# Mutating a nanobody against holo-[acyl-carrier-protein] synthase

The target, holo-[acyl-carrier-protein] synthase from Propionibacteriales, possibly a single domain of it: MRLLPGTDIIEIERVHRLIEGGEDAFLARWFTDAERAYCSGKAHPAAHYAARLAAKEAVAKAVRWQWTGPVPWRDIEVLHDEGGAPLVRLTGQVADWAATQSVTVVEISLSHSRQHATAVAIATQG

The starting binder, a 112-residue nanobody: EVQLVESGGGLVQAGGSLRLSCVASGIDFLSYAMAWYRQPPGNERDWVATIKDGETQYADSVKGRFTVSRDNAKNTLYLQMNSLEPEDTATYYCWDFLLQIWGQGTLVTVSS

The two are predicted to dock like this:
Amino acid sequence: MRLLPGTDIIEIERVHRLIEGGEDAFLARWFTDAERAYCSGKAHPAAHYAARLAAKEAVAKAVRWQWTGPVPWRDIEVLHDEGGAPLVRLTGQVADWAATQSVTVVEISLSHSRQHATAVAIATQG
Amino acid sequence: EVQLVESGGGLVQAGGSLRLSCVASGIDFLSYAMAWYRQPPGNERDWVATIKDGETQYADSVKGRFTVSRDNAKNTLYLQMNSLEPEDTATYYCWDFLLQIWGQGTLVTVSS
């Protein structure tokens, strides 16, 4: 069994500007309907979107996604358990890739300050 | 509307060099991860090079000949192409991993 880490950090203001500049198109490319419903219902949607964007990037790094083609970001979905803790669900091309890498589970943790959102992902291989 | 615009293509003799540019408009920065692709006539779009967080990766067919770089002050991504071969003939596109958009392409023709 091997643990493969991935981490990412994103400026919340950059995400805010992307949402303002092309809100529906940008959001649809990155986020599922469930993720958009969750984040848009928050008092500060940009921070929650930034955390999920960081999480998706951290997961891609942890599963060693190849940066040789477009990344299907909607295939990496951030959900919550009944206690409110974040979970990640892999679908589609990302799930297929993770299987070829013998990745069985991916776990995440999120955090943010006023200015930045960060995420850590741990993929269990084997 | 955010757009990527490629330029710098043209006709060049084998062994020659070209420098391609990709400029983002409608936004004041490029994402941290960008790539070049190419589409040879009658074929699918193939990955060429990626720059991510200052690290670069290249397709085997272009290693040692092509260099991807960026100038954040000019909001521009570059592809320096040296020792060009007829097989490099293609329409070259830039790709932004954050915005997930393509440019419109610039044609490179390498004559033998």
């Amino acid at each position: 069994m091997r643990l493969l880490p991935g981490t990412d950090i994103i400026e919340i203001e950059r995400v805010h500007r992307l949402i303002e500049g092309g809100e529906d198109a940008f959001l649809a490319r990155w986020f599922t309907d469930a993720e958009r419903a969750y984040c848009s219902g928050k008092a500060h949607p940009a921070a929650h979107y930034a955390a999920r964007l960081a999480a998706k990037e951290a997961v891609a790094k942890a599963v060693r996604w190849q940066w040789t083609g477009p990344v299907p970001w909607r295939d990496i979905e951030v959900l919550h358990d009944e206690g409110g803790a974040p979970l990640v669900r892999l679908t589609g091309q990302v799930a297929d890739w993770a299987a070829t890498q013998s990745v069985t589970v991916v776990e995440i943790s999120l955090s943010h300050s006023r200015q930045h959102a960060t995420a850590v992902a741990i993929a269990t291989q084997g | 509307e955010v757009q990527l615009v490629e330029s710098g293509g043209g006709l060049v003799q084998a062994g020659g060099s070209l420098r391609l540019s990709c400029v983002a408009s409608g936004i004041d920065f490029l994402s941290y991860a960008m790539a070049w692709y190419r589409q040879p006539p009658g074929n699918e779009r193939d990955w060429v090079a990626t720059i991510k967080d200052g690290e670069t990766q290249y397709a085997d067919s272009v290693k040692g000949r092509f260099t991807v770089s960026r100038d954040n002050a000019k909001n521009t991504l570059y592809l320096q192409m040296n020792s060009l071969e007829p097989e490099d003939t293609a329409t070259y596109y830039c790709w932004d991993f954050l915005l997930q958009i393509w440019g419109q392409g610039t044609l490179v023709t390498v004559s033998s």

The target site includes helix residues R14, L18, F26, R29, W30, L53, E57, K61 and W73, strand residues T7, D8 and I10, and loop residues W67, T68, G69 and V71. It offers a mix of charged groups and hydrophobic surfaces. Numbering runs sequentially along each chain and follows no antibody scheme.

All the structures and binding effects here come from computer prediction, and none from laboratory measurement. Each variant is made from the best design so far and compared with it. At first that is the starting nanobody, which the model cannot place on the target with confidence.

## Y32S

With Y32S in CDR1, the nanobody is predicted to bind more tightly. A defined binding mode emerges, although the serine makes no consistent contact with the target. Perhaps the bulky tyrosine keeps the surrounding loop from settling. This variant becomes the best design so far.

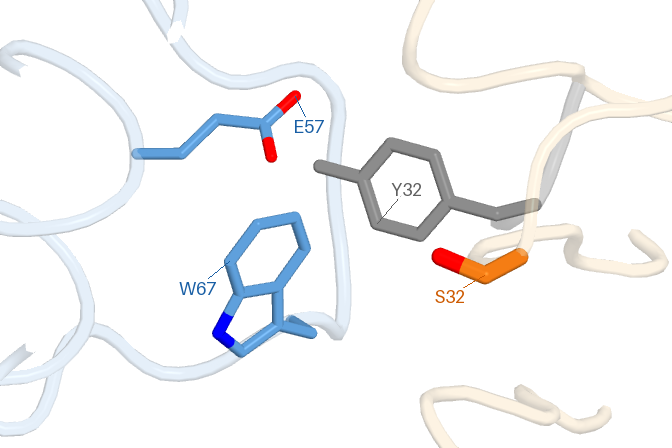
Y32S near target E57 and W67, with the old side chain gray, the new one orange and target residues blue. Only one of the repeated predictions is pictured each time, with dashes for its possible hydrogen bonds; some don't hold up in repeat predictions, and the text doesn't count them.

## F97W

The CDR3 mutation F97W is expected to leave affinity about the same. The phenylalanine rests against target W67 and V71. Tryptophan also reaches target G69 and P70, and its backbone hydrogen-bonds to W73. Binder L98 picks up target L18, but binder Q100 loses its hydrogen bond to W73. The gains and the loss may cancel, and F97 stays.

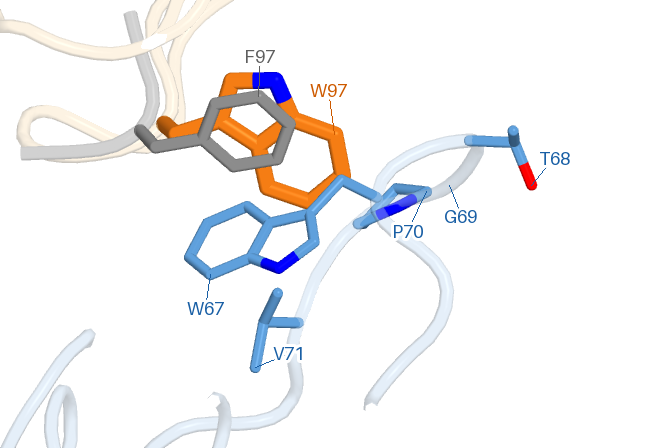
F97W beside target W67, T68, G69, P70 and V71.

## L30Y/L99Y

The L30Y/L99Y variant is predicted to bind much more weakly. Binder L30 had only grazed target R14, while the backbone of binder L99 hydrogen-bonded to target R29. With both tyrosines present, the model finds no reliable placement. The rings may be too bulky, but neither can be blamed individually. Both leucines are kept.

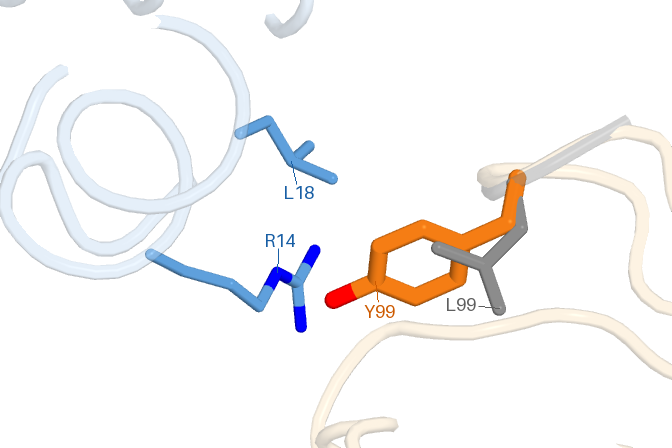
L99Y with target R14 and L18.

## L98A

L98A is expected to reduce affinity. This CDR3 leucine lies against target F26 and L53, with a backbone hydrogen bond to W30, and shortening it leaves the binding mode uncertain. Alanine could still make the backbone bond, so the likely loss is the hydrophobic side chain that reaches into this patch. L98 remains.

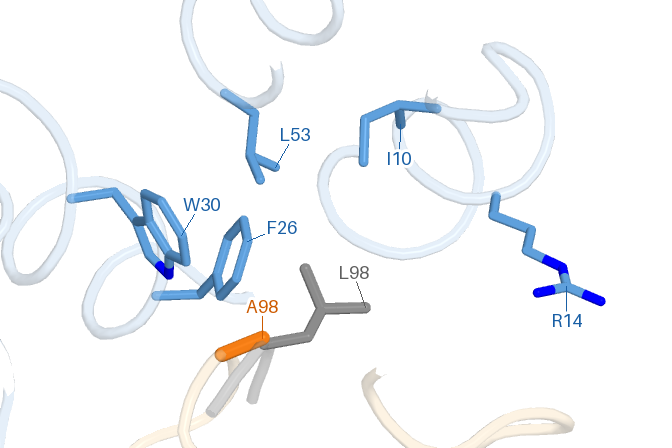
L98A among target I10, R14, F26, W30 and L53.

## D53E

Predicted binding is essentially unchanged by D53E in CDR2. Both acids form a salt bridge with target K61, but the longer glutamate also approaches the negative charge of target D8. Elsewhere, binder D28 gains a salt bridge to target R17. The extra reach brings no net benefit, so the aspartate stays.

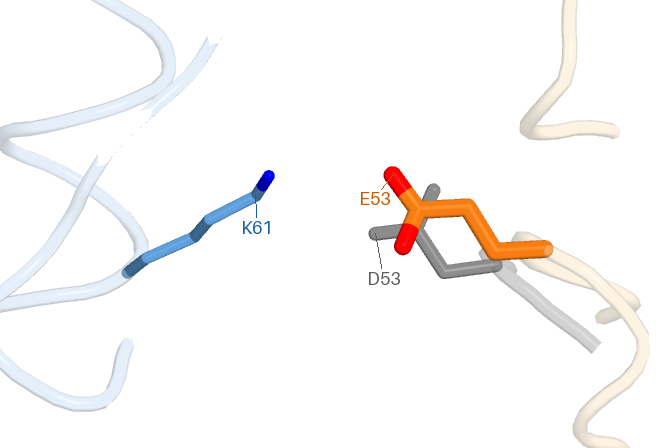
D53E next to target K61.

## S31I/L98F

Together, S31I/L98F make little difference to predicted affinity. Binder residue 31 just brushes target R14 as either serine or isoleucine. F98 keeps the leucine's contacts and adds nonpolar contact with target L18 and W30, while binder Q100 loses its hydrogen bond to target W73. A ring seems to fit in this arrangement, but the pair is not adopted.

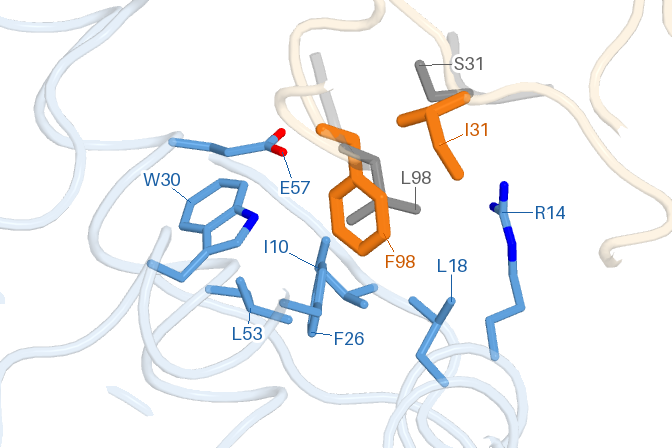
S31I/L98F with target I10, R14, L18, F26, W30, L53 and E57.

## F97G

F97G is predicted to make binding much weaker. It removes the ring that covers target W67 and V71, and the complex is no longer modelled with confidence. Glycine also makes a loop more flexible, which could add to the cost. Since tryptophan is tolerated, this position appears to want a large hydrophobic group. F97 is retained.

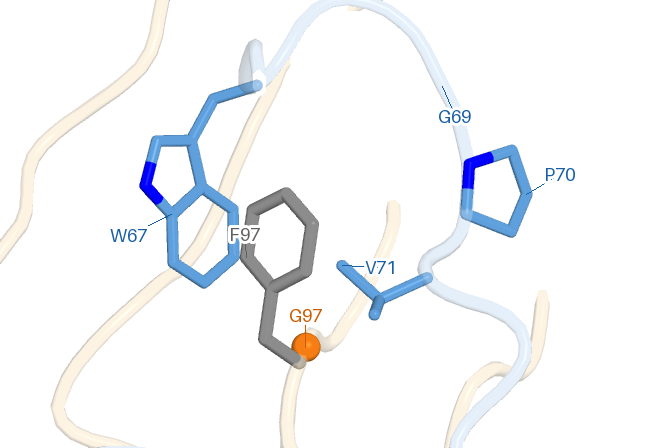
F97G near target W67, G69, P70 and V71.

## Q100H

Q100H is expected to reduce affinity. The CDR3 glutamine sits against target R29 and W73 and hydrogen-bonds to both, using the backbone as well in the case of R29. With histidine, no dependable complex emerges. A rigid ring may be unable to put its polar atoms where a flexible side chain can. The mutation is dropped.

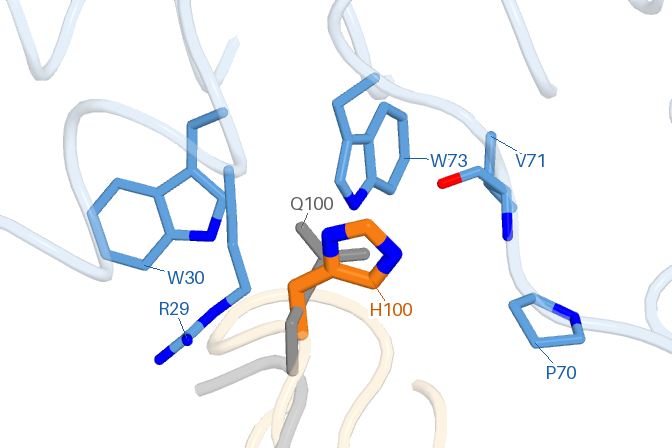
Q100H beside target R29, W30, P70, V71 and W73.

## E55Y/Q100E

The E55Y/Q100E variant is predicted to bind much more tightly. Binder E100 keeps a hydrogen bond to target W73 and trades the glutamine's other contacts for a salt bridge with R29. Residue 55, in CDR2, has no lasting target contact before or after.

The rest of the interface adjusts too. Binder D28 settles against target R14, binder F29 swaps its nonpolar contact with R14 for a backbone hydrogen bond, and binder L30 meets target W30. Binder K52 no longer sits close to the positive charge of target K61, and binder W95 leaves target P70.

The new salt bridge is a plausible cause, but neither mutation is tested alone. Both carry forward into the new best design so far.

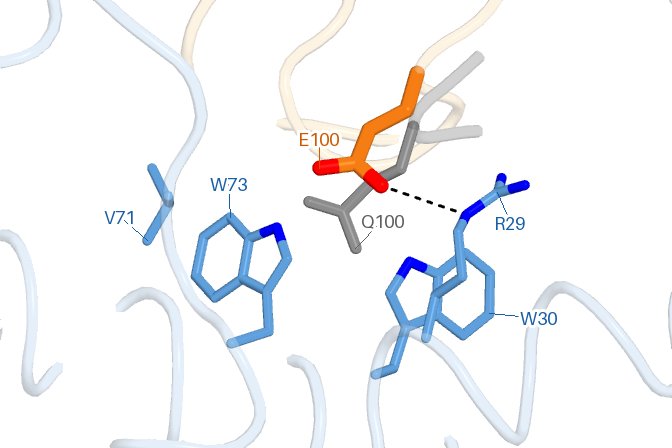
Q100E with target R29, W30, V71 and W73.

## Q57G

Q57G leaves predicted affinity roughly where it was. This CDR2 glutamine only skims target W67 and T68, and glycine has no persistent contact at all. Such a light touch probably contributes little. With nothing gained, Q57 stays.

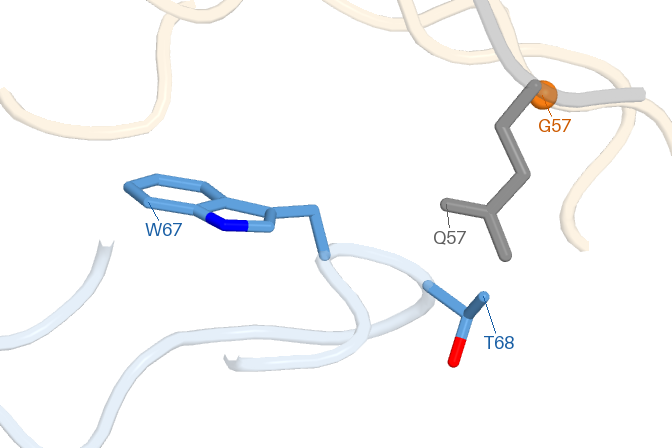
Q57G near target W67 and T68.

## L98F

L98F, now on its own, is predicted to bind much more weakly. In the current design, binder L98 nestles against target W30, E57 and W73, with its backbone still hydrogen-bonded to W30. The phenylalanine variant cannot be placed reliably.

The same mutation was tolerated alongside S31I, before E55Y/Q100E. The leucine has different neighbors now, and they may leave less room for a ring, so tolerance in one background need not transfer to another. L98 is kept.

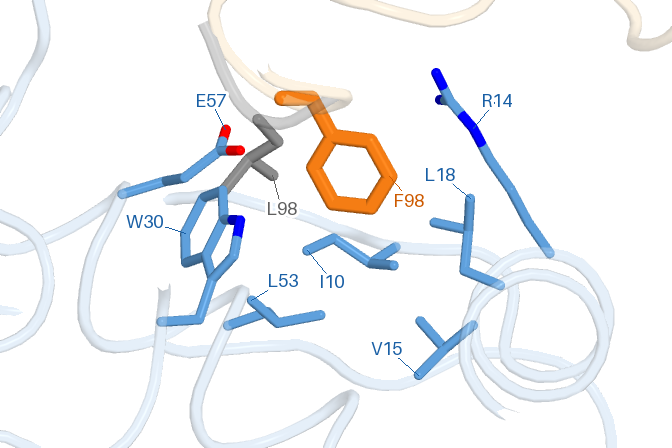
L98F among target I10, R14, V15, L18, W30, L53 and E57.

## F29Y/F97V

F29Y/F97V is expected to reduce affinity sharply. Binder F29 had a backbone hydrogen bond to target R14, while binder F97 lay against target W67 and had a backbone bond to W73. The double mutant has no well-defined binding mode. Losing the ring at 97 would fit the F97G result, though F29Y may also contribute. Neither is kept.

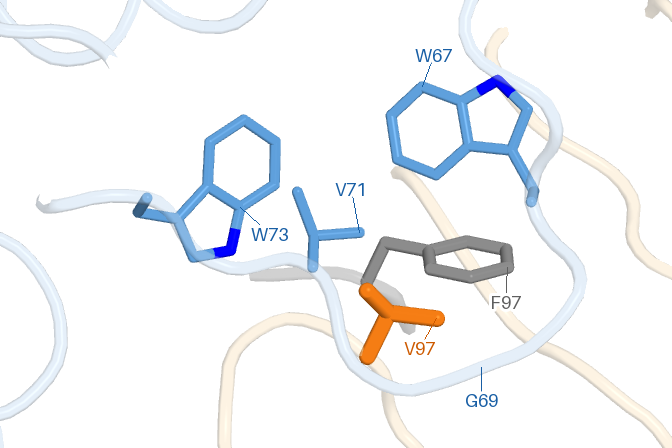
F97V beside target W67, G69, V71 and W73.

## S32P

With S32P, predicted binding is much weaker. By this stage, binder S32 hydrogen-bonds to target D8, E57 and K61, including a backbone bond to E57. Proline has neither a hydroxyl nor a backbone NH to donate, and it restricts the loop's shape. Any of these could explain why the model loses confidence in the complex. The serine stays.

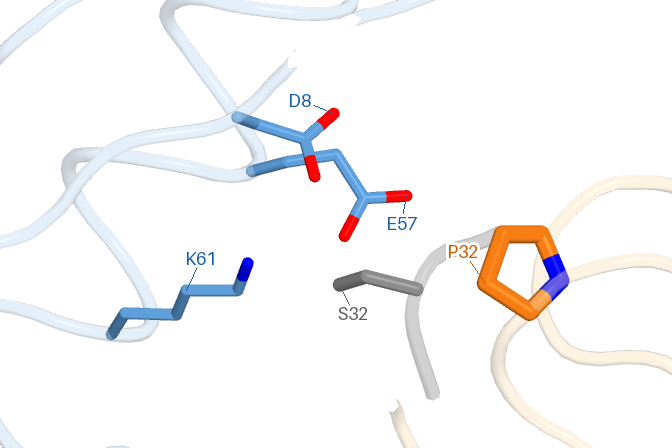
S32P facing target D8, E57 and K61.

## K52V

K52V in CDR2 is expected to enhance affinity. Lysine and valine both lean on target K61 and W67, so the contacts alone do not explain the gain. A compact, uncharged side chain may simply sit better between a lysine and an indole ring than a long, positive one does. This variant becomes the best design so far.

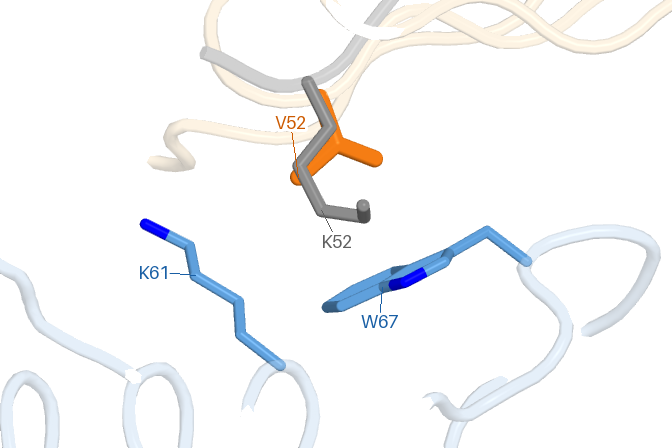
K52V against target K61 and W67.

## D28F

The D28F variant is predicted to bind much more weakly. The CDR1 aspartate both touches target R14 and forms a salt bridge with it, whereas phenylalanine keeps only the touch. Binder E100 gains contact with target W30, but binder I27 leaves target L18, and binder L30 leaves target R14 and W30. The salt bridge may help hold this whole stretch in place. D28 is retained.

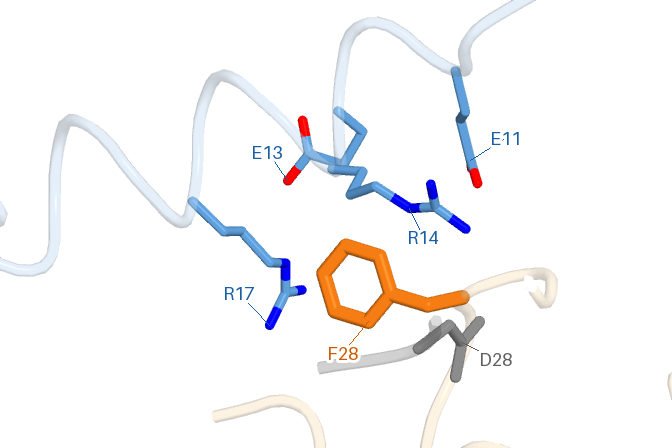
D28F near target E11, E13, R14 and R17.

## V52Y

V52Y is expected to reduce affinity. Tyrosine contacts the same target residues as valine, K61 and W67. Farther away, binder L99 gains contact with target L18, while binder E100 loses its hydrogen bond to target W73. With both lysine and tyrosine trailing valine, small size seems to matter here, and valine stays.

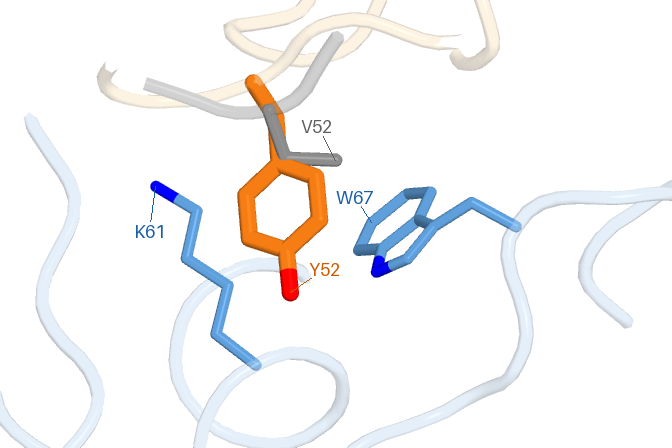
V52Y against target K61 and W67.

## D53I/L98K

D53I/L98K is predicted to weaken binding greatly. Binder I53 gives up the salt bridge to target K61 and finds no regular partner. Binder K98 forms salt bridges with target D8 and E57, hydrogen-bonds to the I9 backbone and lies along I10, W30, L53 and E57, but lacks the leucine's backbone bond to W30.

The nanobody also moves. Its G26, A33 and Y55 gain hydrogen bonds, while its I27 loses target L18, and its F29 and L30 lose target R14. Burying a charge and breaking the K61 bridge could each be costly, and this variant cannot separate them. Despite the new contacts, both mutations are discarded.

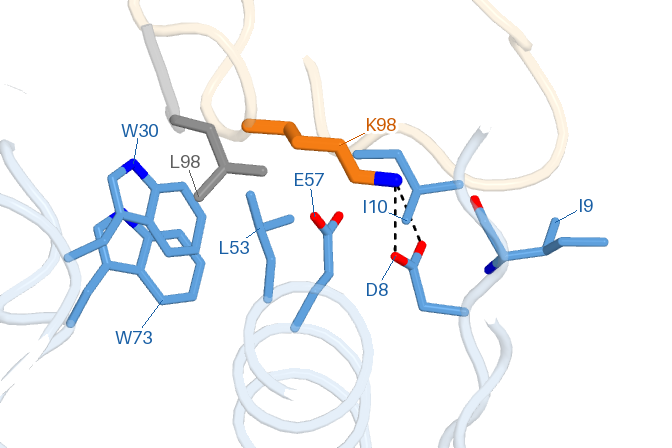
L98K among target D8, I9, I10, W30, L53, E57 and W73.

## D28E

With D28E, the nanobody is predicted to bind more weakly. The charge is the same, yet the salt bridge to target R14 disappears. The binder repositions, leaving the glutamate hydrogen-bonded to target H116 and near the negatively charged E11.

Binder F29 and E100 gain contact with target I9 and W30, respectively, but binder I27 loses target L18, and binder F29 and L30 lose target R14. Side-chain length appears to matter as well as charge, so D28 stays.

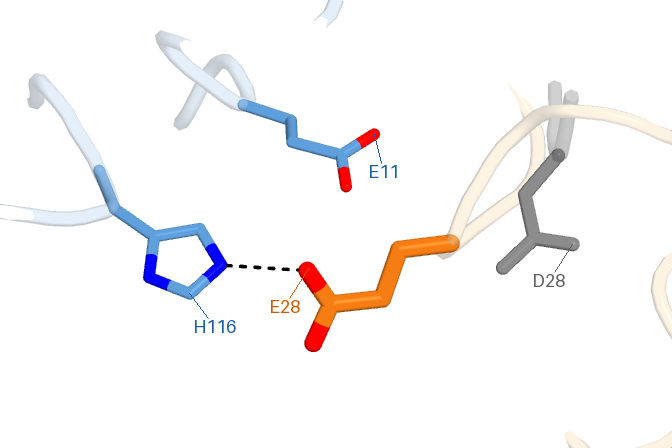
D28E with target E11 and H116, the old binder overlaid on the new pose.

## I27Q/L30V

I27Q/L30V is expected to reduce affinity substantially. Binder I27 spans target R14 and L18, whereas glutamine keeps only R14. Binder L30 lies against target R14 and W30, whereas the shorter valine merely grazes R14. In CDR3, L98 also loses target E57, and L99 loses its backbone bond to target R29. Thinner hydrophobic contact is a likely cause, though each mutation's share is unknown. Neither is carried forward.

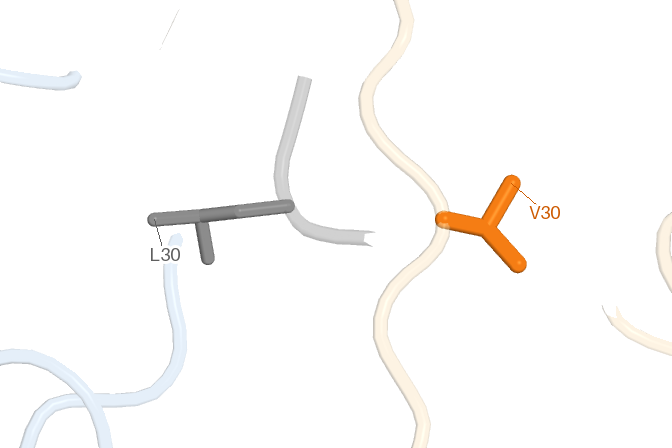
L30V, with the old binder overlaid on the new pose and no target residue close enough to draw.

## The best design and what the target favors

The best design overall carries Y32S/K52V/E55Y/Q100E: EVQLVESGGGLVQAGGSLRLSCVASGIDFLSSAMAWYRQPPGNERDWVATIVDGYTQYADSVKGRFTVSRDNAKNTLYLQMNSLEPEDTATYYCWDFLLEIWGQGTLVTVSS

It is predicted to bind much more tightly than the starting nanobody, and its interface is modelled with confidence.

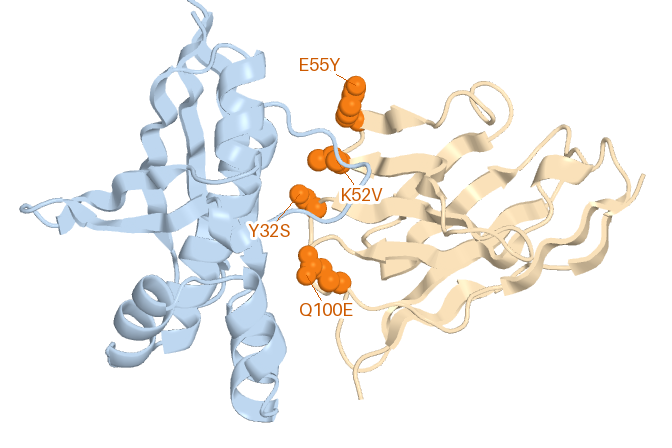
The whole final complex, with the target pale blue, the binder pale orange and side chains that differ from the start as orange spheres.

In CDR1, the predictions favor a short acid at position 28 to pair with target R14. It is flanked by hydrophobic I27 and L30, which reach target L18 and W30. Position 32 suits a small hydrogen-bonding residue: serine engages target D8, E57 and K61, with binder S31 also bonding to E57.

In CDR2, they favor a compact hydrophobic residue at 52, against target K61 and W67. An acid at 53, either aspartate or glutamate, bridges to K61. Binder A33 and T50 also meet target W67, and framework residues Y37 and W47 contact target T68, though none of these is varied.

In CDR3, the preference is for an aromatic ring at 97 over target W67 and V71, and leucine at 98 against target W30, E57 and W73. Binder L99 touches target F26 and makes a backbone bond to R29. Glutamate at 100 complements target R29 and W73, although its predicted benefit is seen only together with E55Y.

The predictions argue against tyrosine or proline at 32, lysine or tyrosine at 52, glycine at 97 and histidine at 100. They also discourage replacing D28, even with glutamate, and shrinking L98 or, in the later interface, enlarging it. Extra contacts are not enough when they displace the ones that appear to hold the loops in position.